The starting design is a 79-residue minibinder that lays two helices across bacterial xanthine phosphoribosyltransferase, a purine salvage enzyme. Structures and binding effects here are model predictions, and experiments might show otherwise.

Target: MSKEFVVNWDEFHSAARELGQKLKLKGPWKGICAVTRGGMVPACLVAQETETKLIKSIALETYTDYKDVGEAKFHYLPHLDNDGEGWLIIDDLADTGKSFREIRKHFPKAHYACVYVKPDGADTADTFLEKVSQDTWIYLPWELEAQKFAKHLKPA

Starting design: MSKKEKLKISLKKFKKIALKQMLELEKFLQEKAKEAEEAEENGDDDEDYIDDDAYDAAKSFIEFLDKQGKKVNKLLAKQ

Helix 1 runs from the target's Leu144 and Trp142 past Met40 to Lys56. Helix 2 returns from the target's Lys53 over Cys44 and Val41 to Trp9 and Asp10. Each variant carries binder mutations and is compared with the reference, the best design so far.

L19Y and Y49E, when compared with the starting design, produce tighter predicted binding. Leu19 has no steady partner, whereas Tyr19 rests against the target's Trp142, plausibly burying more surface. Position 49 makes no lasting contact either way, but the two effects are not separated. This variant becomes the reference.

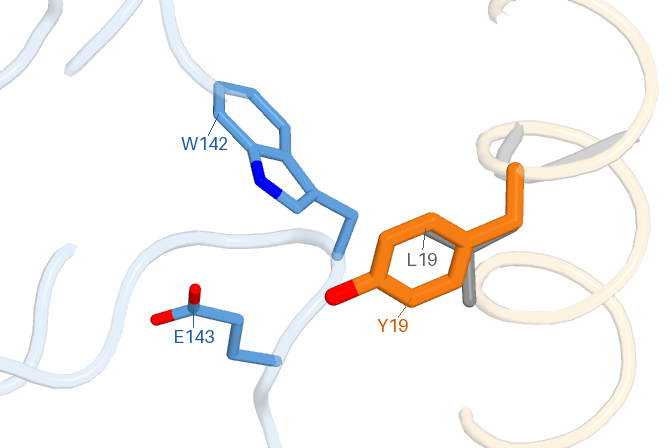
L19Y beside target Trp142 and Glu143, with the old side chain gray, the new one orange and target residues blue. Each close-up shows one of several predicted models, with close polar atoms joined by dashes; only those that persist from model to model count as bonds in the text.

L23D and Y55F are evaluated together, and the result is a tighter predicted binder than the reference. Leu23 only grazes the target's Arg37, while Asp23 forms a salt bridge with it. Phe55 keeps the tyrosine's packing on target Ala47, Thr52 and Lys53, exchanging Ile55 for Gln48. Both mutations are carried forward.

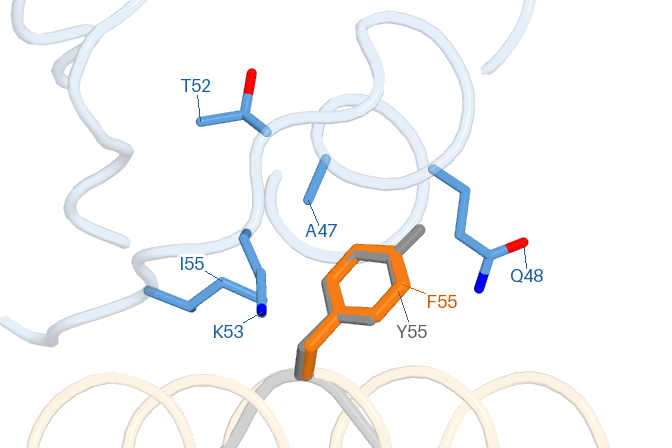
Y55F among target Ala47, Gln48, Thr52, Lys53 and Ile55.

With D23A and F55Y in place, the target is predicted to be engaged about as well as by the reference. The contacts with target Arg37 and Gln48 largely disappear, while binder Tyr19 gains a hydrogen bond to target Glu143. Neither Asp23 nor Phe55 appears essential, though the reference retains both.

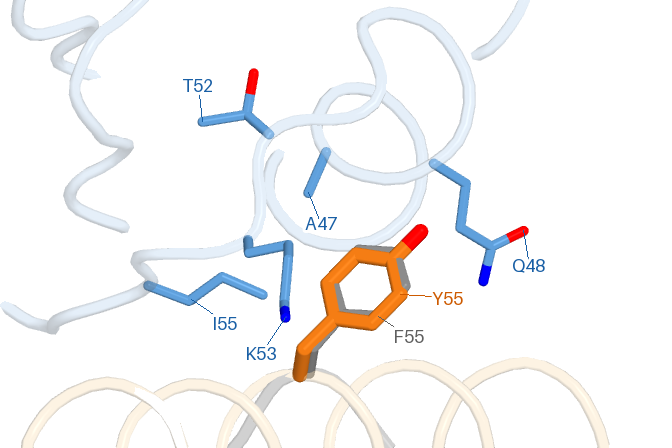
F55Y among target Ala47, Gln48, Thr52, Lys53 and Ile55.

It would seem that K4L and D48Y leave predicted affinity far lower, with no reliable placement of the binder. In the reference, Lys4 lies against target Phe149 and Asp48 just reaches target Lys53. Such peripheral contacts do not explain so large a loss.

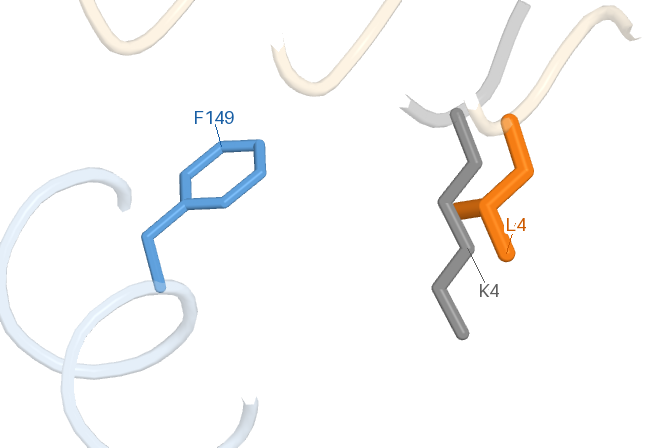
K4L near target Phe149.

K4W, L11A, F14Y and N73T, set against the reference, produce much looser predicted binding. Trp4 moves to target Ala150, Leu153 and Lys154, and Tyr14 still meets Pro141 and Trp142. However, Ala11 loses the leucine's contacts with target Leu144 and Glu145, and Thr73 loses the asparagine's hydrogen bonds to target Asn8 and Asp10. Either loss could contribute.

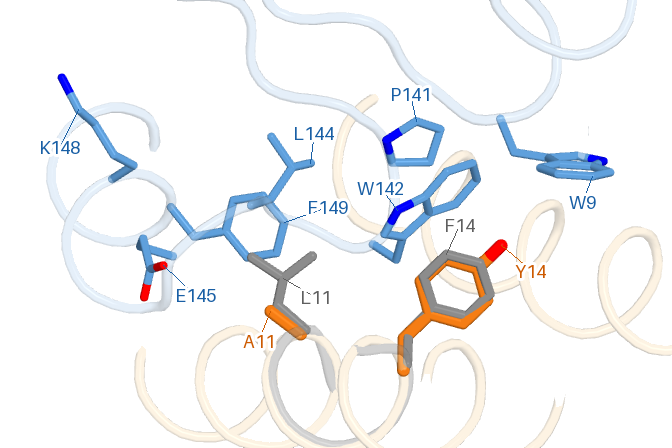
L11A and F14Y near target Trp9, Pro141, Trp142, Leu144, Glu145 and Phe149.

The combination under evaluation is K15W, M22R, D23E and D51L, and it gives a far looser predicted binder whose position is uncertain. In the reference, Lys15 leans on target Trp142, Met22 sits among Arg37, Met40 and Trp142, and Asp23 pairs with Arg37. Arg22 would put a positive charge beside that arginine, a plausible but unisolated cause.

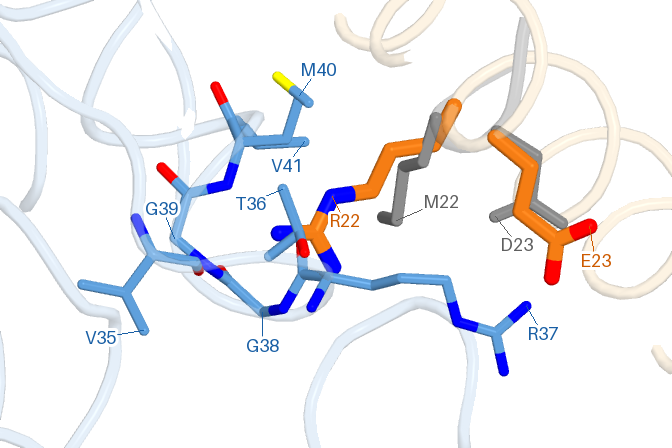
M22R and D23E overlaid on the reference pose, near target Thr36, Arg37 and Met40.

With Y19L and F55Y in place, modelled binding matches that of the reference. Leu19 keeps contact with target Arg37 but loses Trp142, and Tyr55 trades target Gln48 for Ile55. An aromatic ring at position 19 thus seems dispensable in this setting. The reference is unchanged.

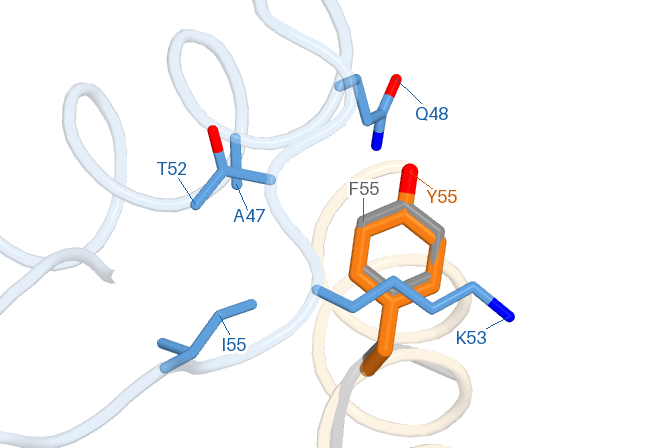
F55Y beside target Ala47, Gln48, Thr52, Lys53 and Ile55.

A58D, F61V, D66T and N73K appear to leave predicted affinity much lower, and no dependable pose emerges. Ala58 and Phe61 normally cover target Cys44, with Phe61 also reaching Met40 and Val41. Adding charge and removing bulk probably suit this nonpolar patch poorly. The hydrogen bonds from Asp66 and Asn73 to target residues 8–10 are also at risk.

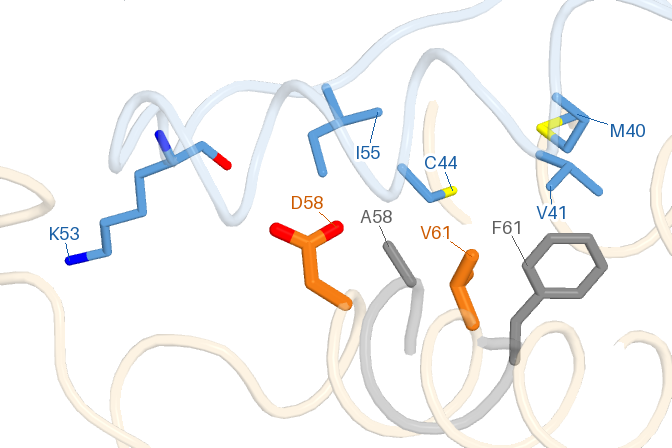
A58D and F61V overlaid on the reference pose, near target Met40, Val41 and Cys44.

E26I and L65K, compared with the reference, produce far looser predicted binding and no trustworthy pose. Isoleucine cannot reproduce the hydrogen bond from Glu26 to target Thr36, and lysine would bring a charge to where Leu65 meets target Trp9. Either could be responsible.

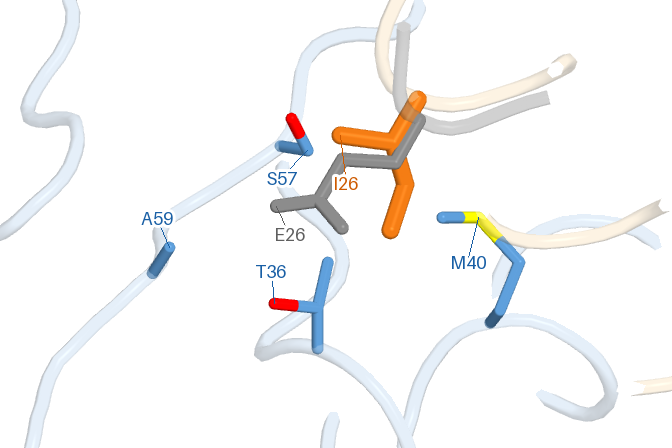
E26I overlaid on the reference pose, near target Thr36, Met40, Ser57 and Ala59.

It is A58S and K70Y that are evaluated next, and the result is a much looser predicted binder, without a settled pose. Serine adds a hydroxyl where Ala58 touches target Cys44, and tyrosine cannot maintain the salt bridge from Lys70 to target Asp10. As with aspartate, polarity at position 58 may be costly.

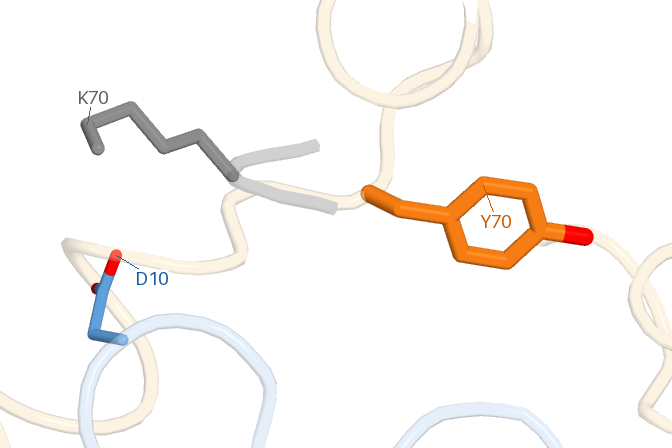
K70Y overlaid on the reference pose, near target Asp10.

With L11Q, A36Y, D51E and N73D in place, the target is predicted to be engaged better than by the reference. Gln11 retains target Leu144 and Glu145 but not Phe149. Tyr36 reaches target Leu54, which alanine does not, and the longer Glu51 settles against Lys53 and Leu54. Asp73 hydrogen-bonds to the backbone of target Trp9 and Asp10, near the start of a helix, where a carboxylate is often favorable. Binder Lys15 gains a salt bridge to target Glu145, while Lys70 loses its own, suggesting that the latter is dispensable. All four mutations enter the reference, with no individual credit assignable.

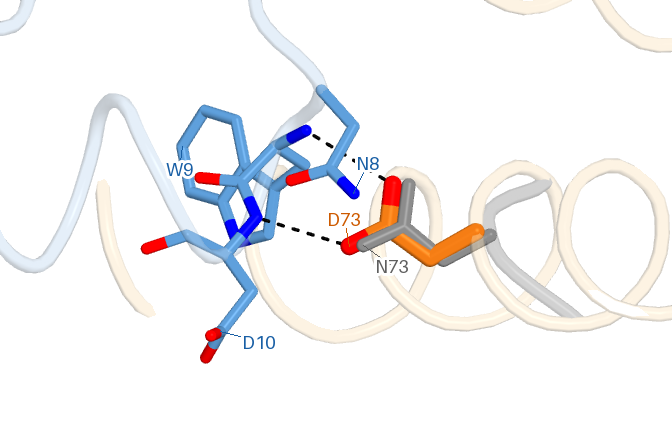
N73D beside target Asn8, Trp9 and Asp10.

It would seem that Y19A and L76F leave predicted affinity lower. Tyr19 contacts target Arg37, Trp142 and Glu143, whereas Ala19 scarcely reaches Arg37. Position 76 stays marginal with either residue. Since leucine is tolerated at 19 in an earlier variant, the loss may reflect side-chain size more than aromaticity.

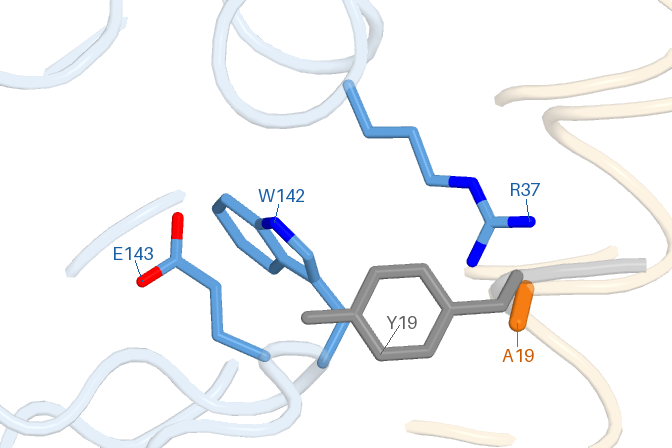
Y19A near target Arg37, Trp142 and Glu143.

K15Q and E26D, relative to the reference, produce about equivalent predicted binding. Gln15 gives up the salt bridge to target Glu145 but bonds to the Trp142 backbone. Asp26 still touches target Thr36 and Met40, with its hydrogen bond moving from Thr36 to Ser57. These exchanges may balance out, and neither mutation is kept.

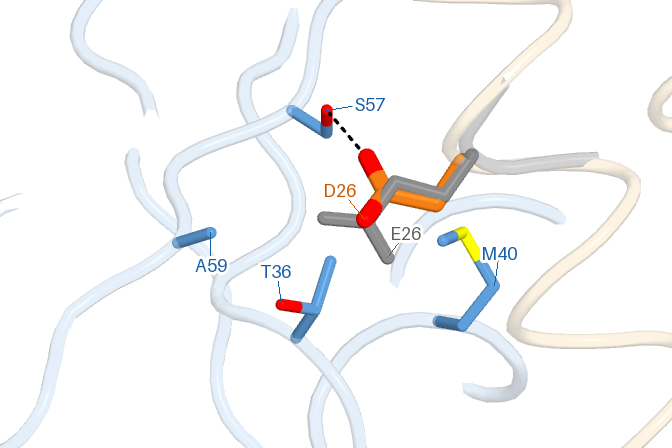
E26D among target Thr36, Met40, Ser57 and Ala59.

The pair under evaluation is G69L and D73N, which gives a looser predicted binder than the reference. Leu69 adds packing on target Trp9 and Pro141, but binder Phe14 loses those same partners, and Asn73 lacks the aspartate's backbone hydrogen bonds. The leucine may simply displace existing contacts.

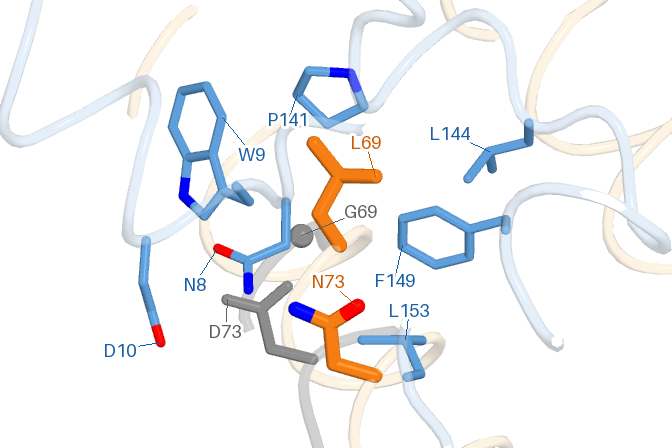
G69L and D73N near target Asn8, Trp9, Asp10 and Pro141.

With Y19N, M22P, E51D and I62S in place, the target is predicted to be engaged far worse, and the binder cannot be placed reliably. Proline could distort helix 1 where Met22 meets target Met40 and Trp142, and serine would uncover target Val41, Cys44 and Leu45 beneath Ile62. Positions 19 and 51 also shorten, so the cause is unresolved.

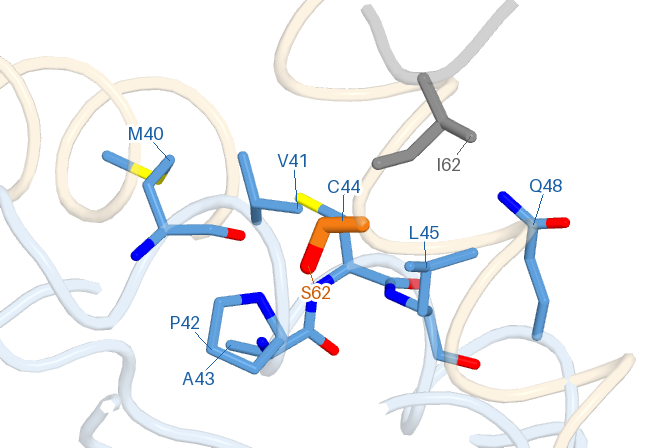
I62S overlaid on the reference pose, near target Val41, Cys44 and Leu45.

A33P and E51R appear to leave predicted affinity lower. Pro33 still touches target Lys56, but binder Tyr36 loses target Leu54, and binder Glu37 loses its bonds to target Lys56 and His79, consistent with a disturbed helix. Arg51 makes little of the glutamate's contact with target Lys53 and Leu54, perhaps through charge repulsion.

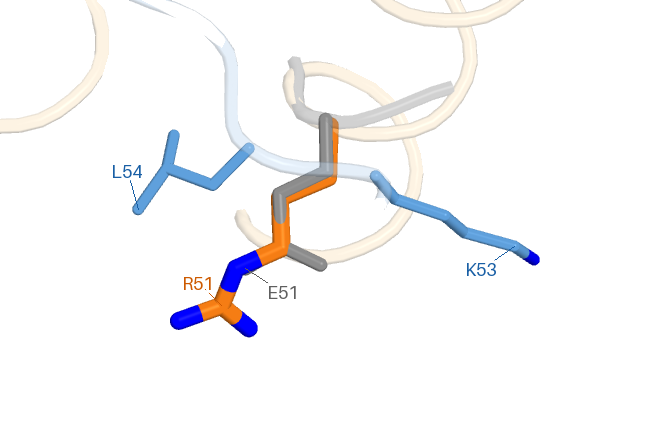
E51R beside target Lys53 and Leu54.

The best design overall carries L11Q, L19Y, L23D, A36Y, Y49E, D51E, Y55F and N73D. It is predicted to bind far better than the starting design, with a confidently modelled interface.

Final design: MSKKEKLKISQKKFKKIAYKQMDELEKFLQEKAKEYEEAEENGDDDEDEIEDDAFDAAKSFIEFLDKQGKKVDKLLAKQ

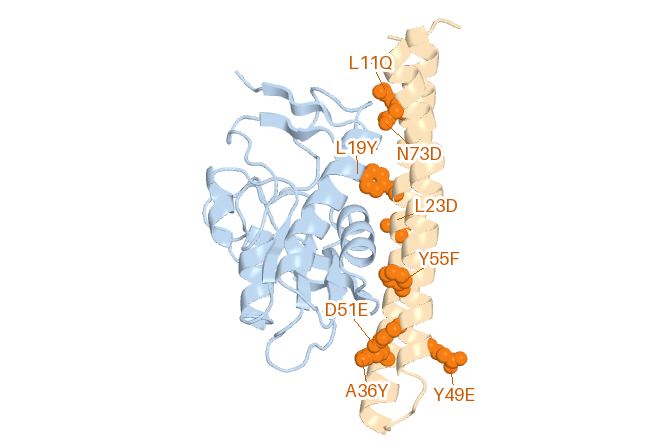
The final complex, with the target pale blue, the binder pale orange and side chains that differ from the start as orange spheres.

The predictions favor a nonpolar center, with binder Met22, Ala58, Phe61, Ile62 and Leu65 covering the target's Met40, Val41, Cys44 and Trp9. Position 19 appears to need a sizeable side chain near target Arg37 and Trp142, and position 55 accepts either phenylalanine or tyrosine. Around this center, the favored design has Tyr36 against target Leu54 and acidic residues at 26, 51 and 73, facing target Thr36, Lys53 and the Trp9–Asp10 backbone, respectively. The salt bridges from binder positions 15 and 23 seem replaceable. The predictions disfavor polar or smaller residues in the center, prolines within helix 1, bulk at 69, and arginine facing the target's Arg37 or Lys53, although each of these inferences rests on mutations made in combination.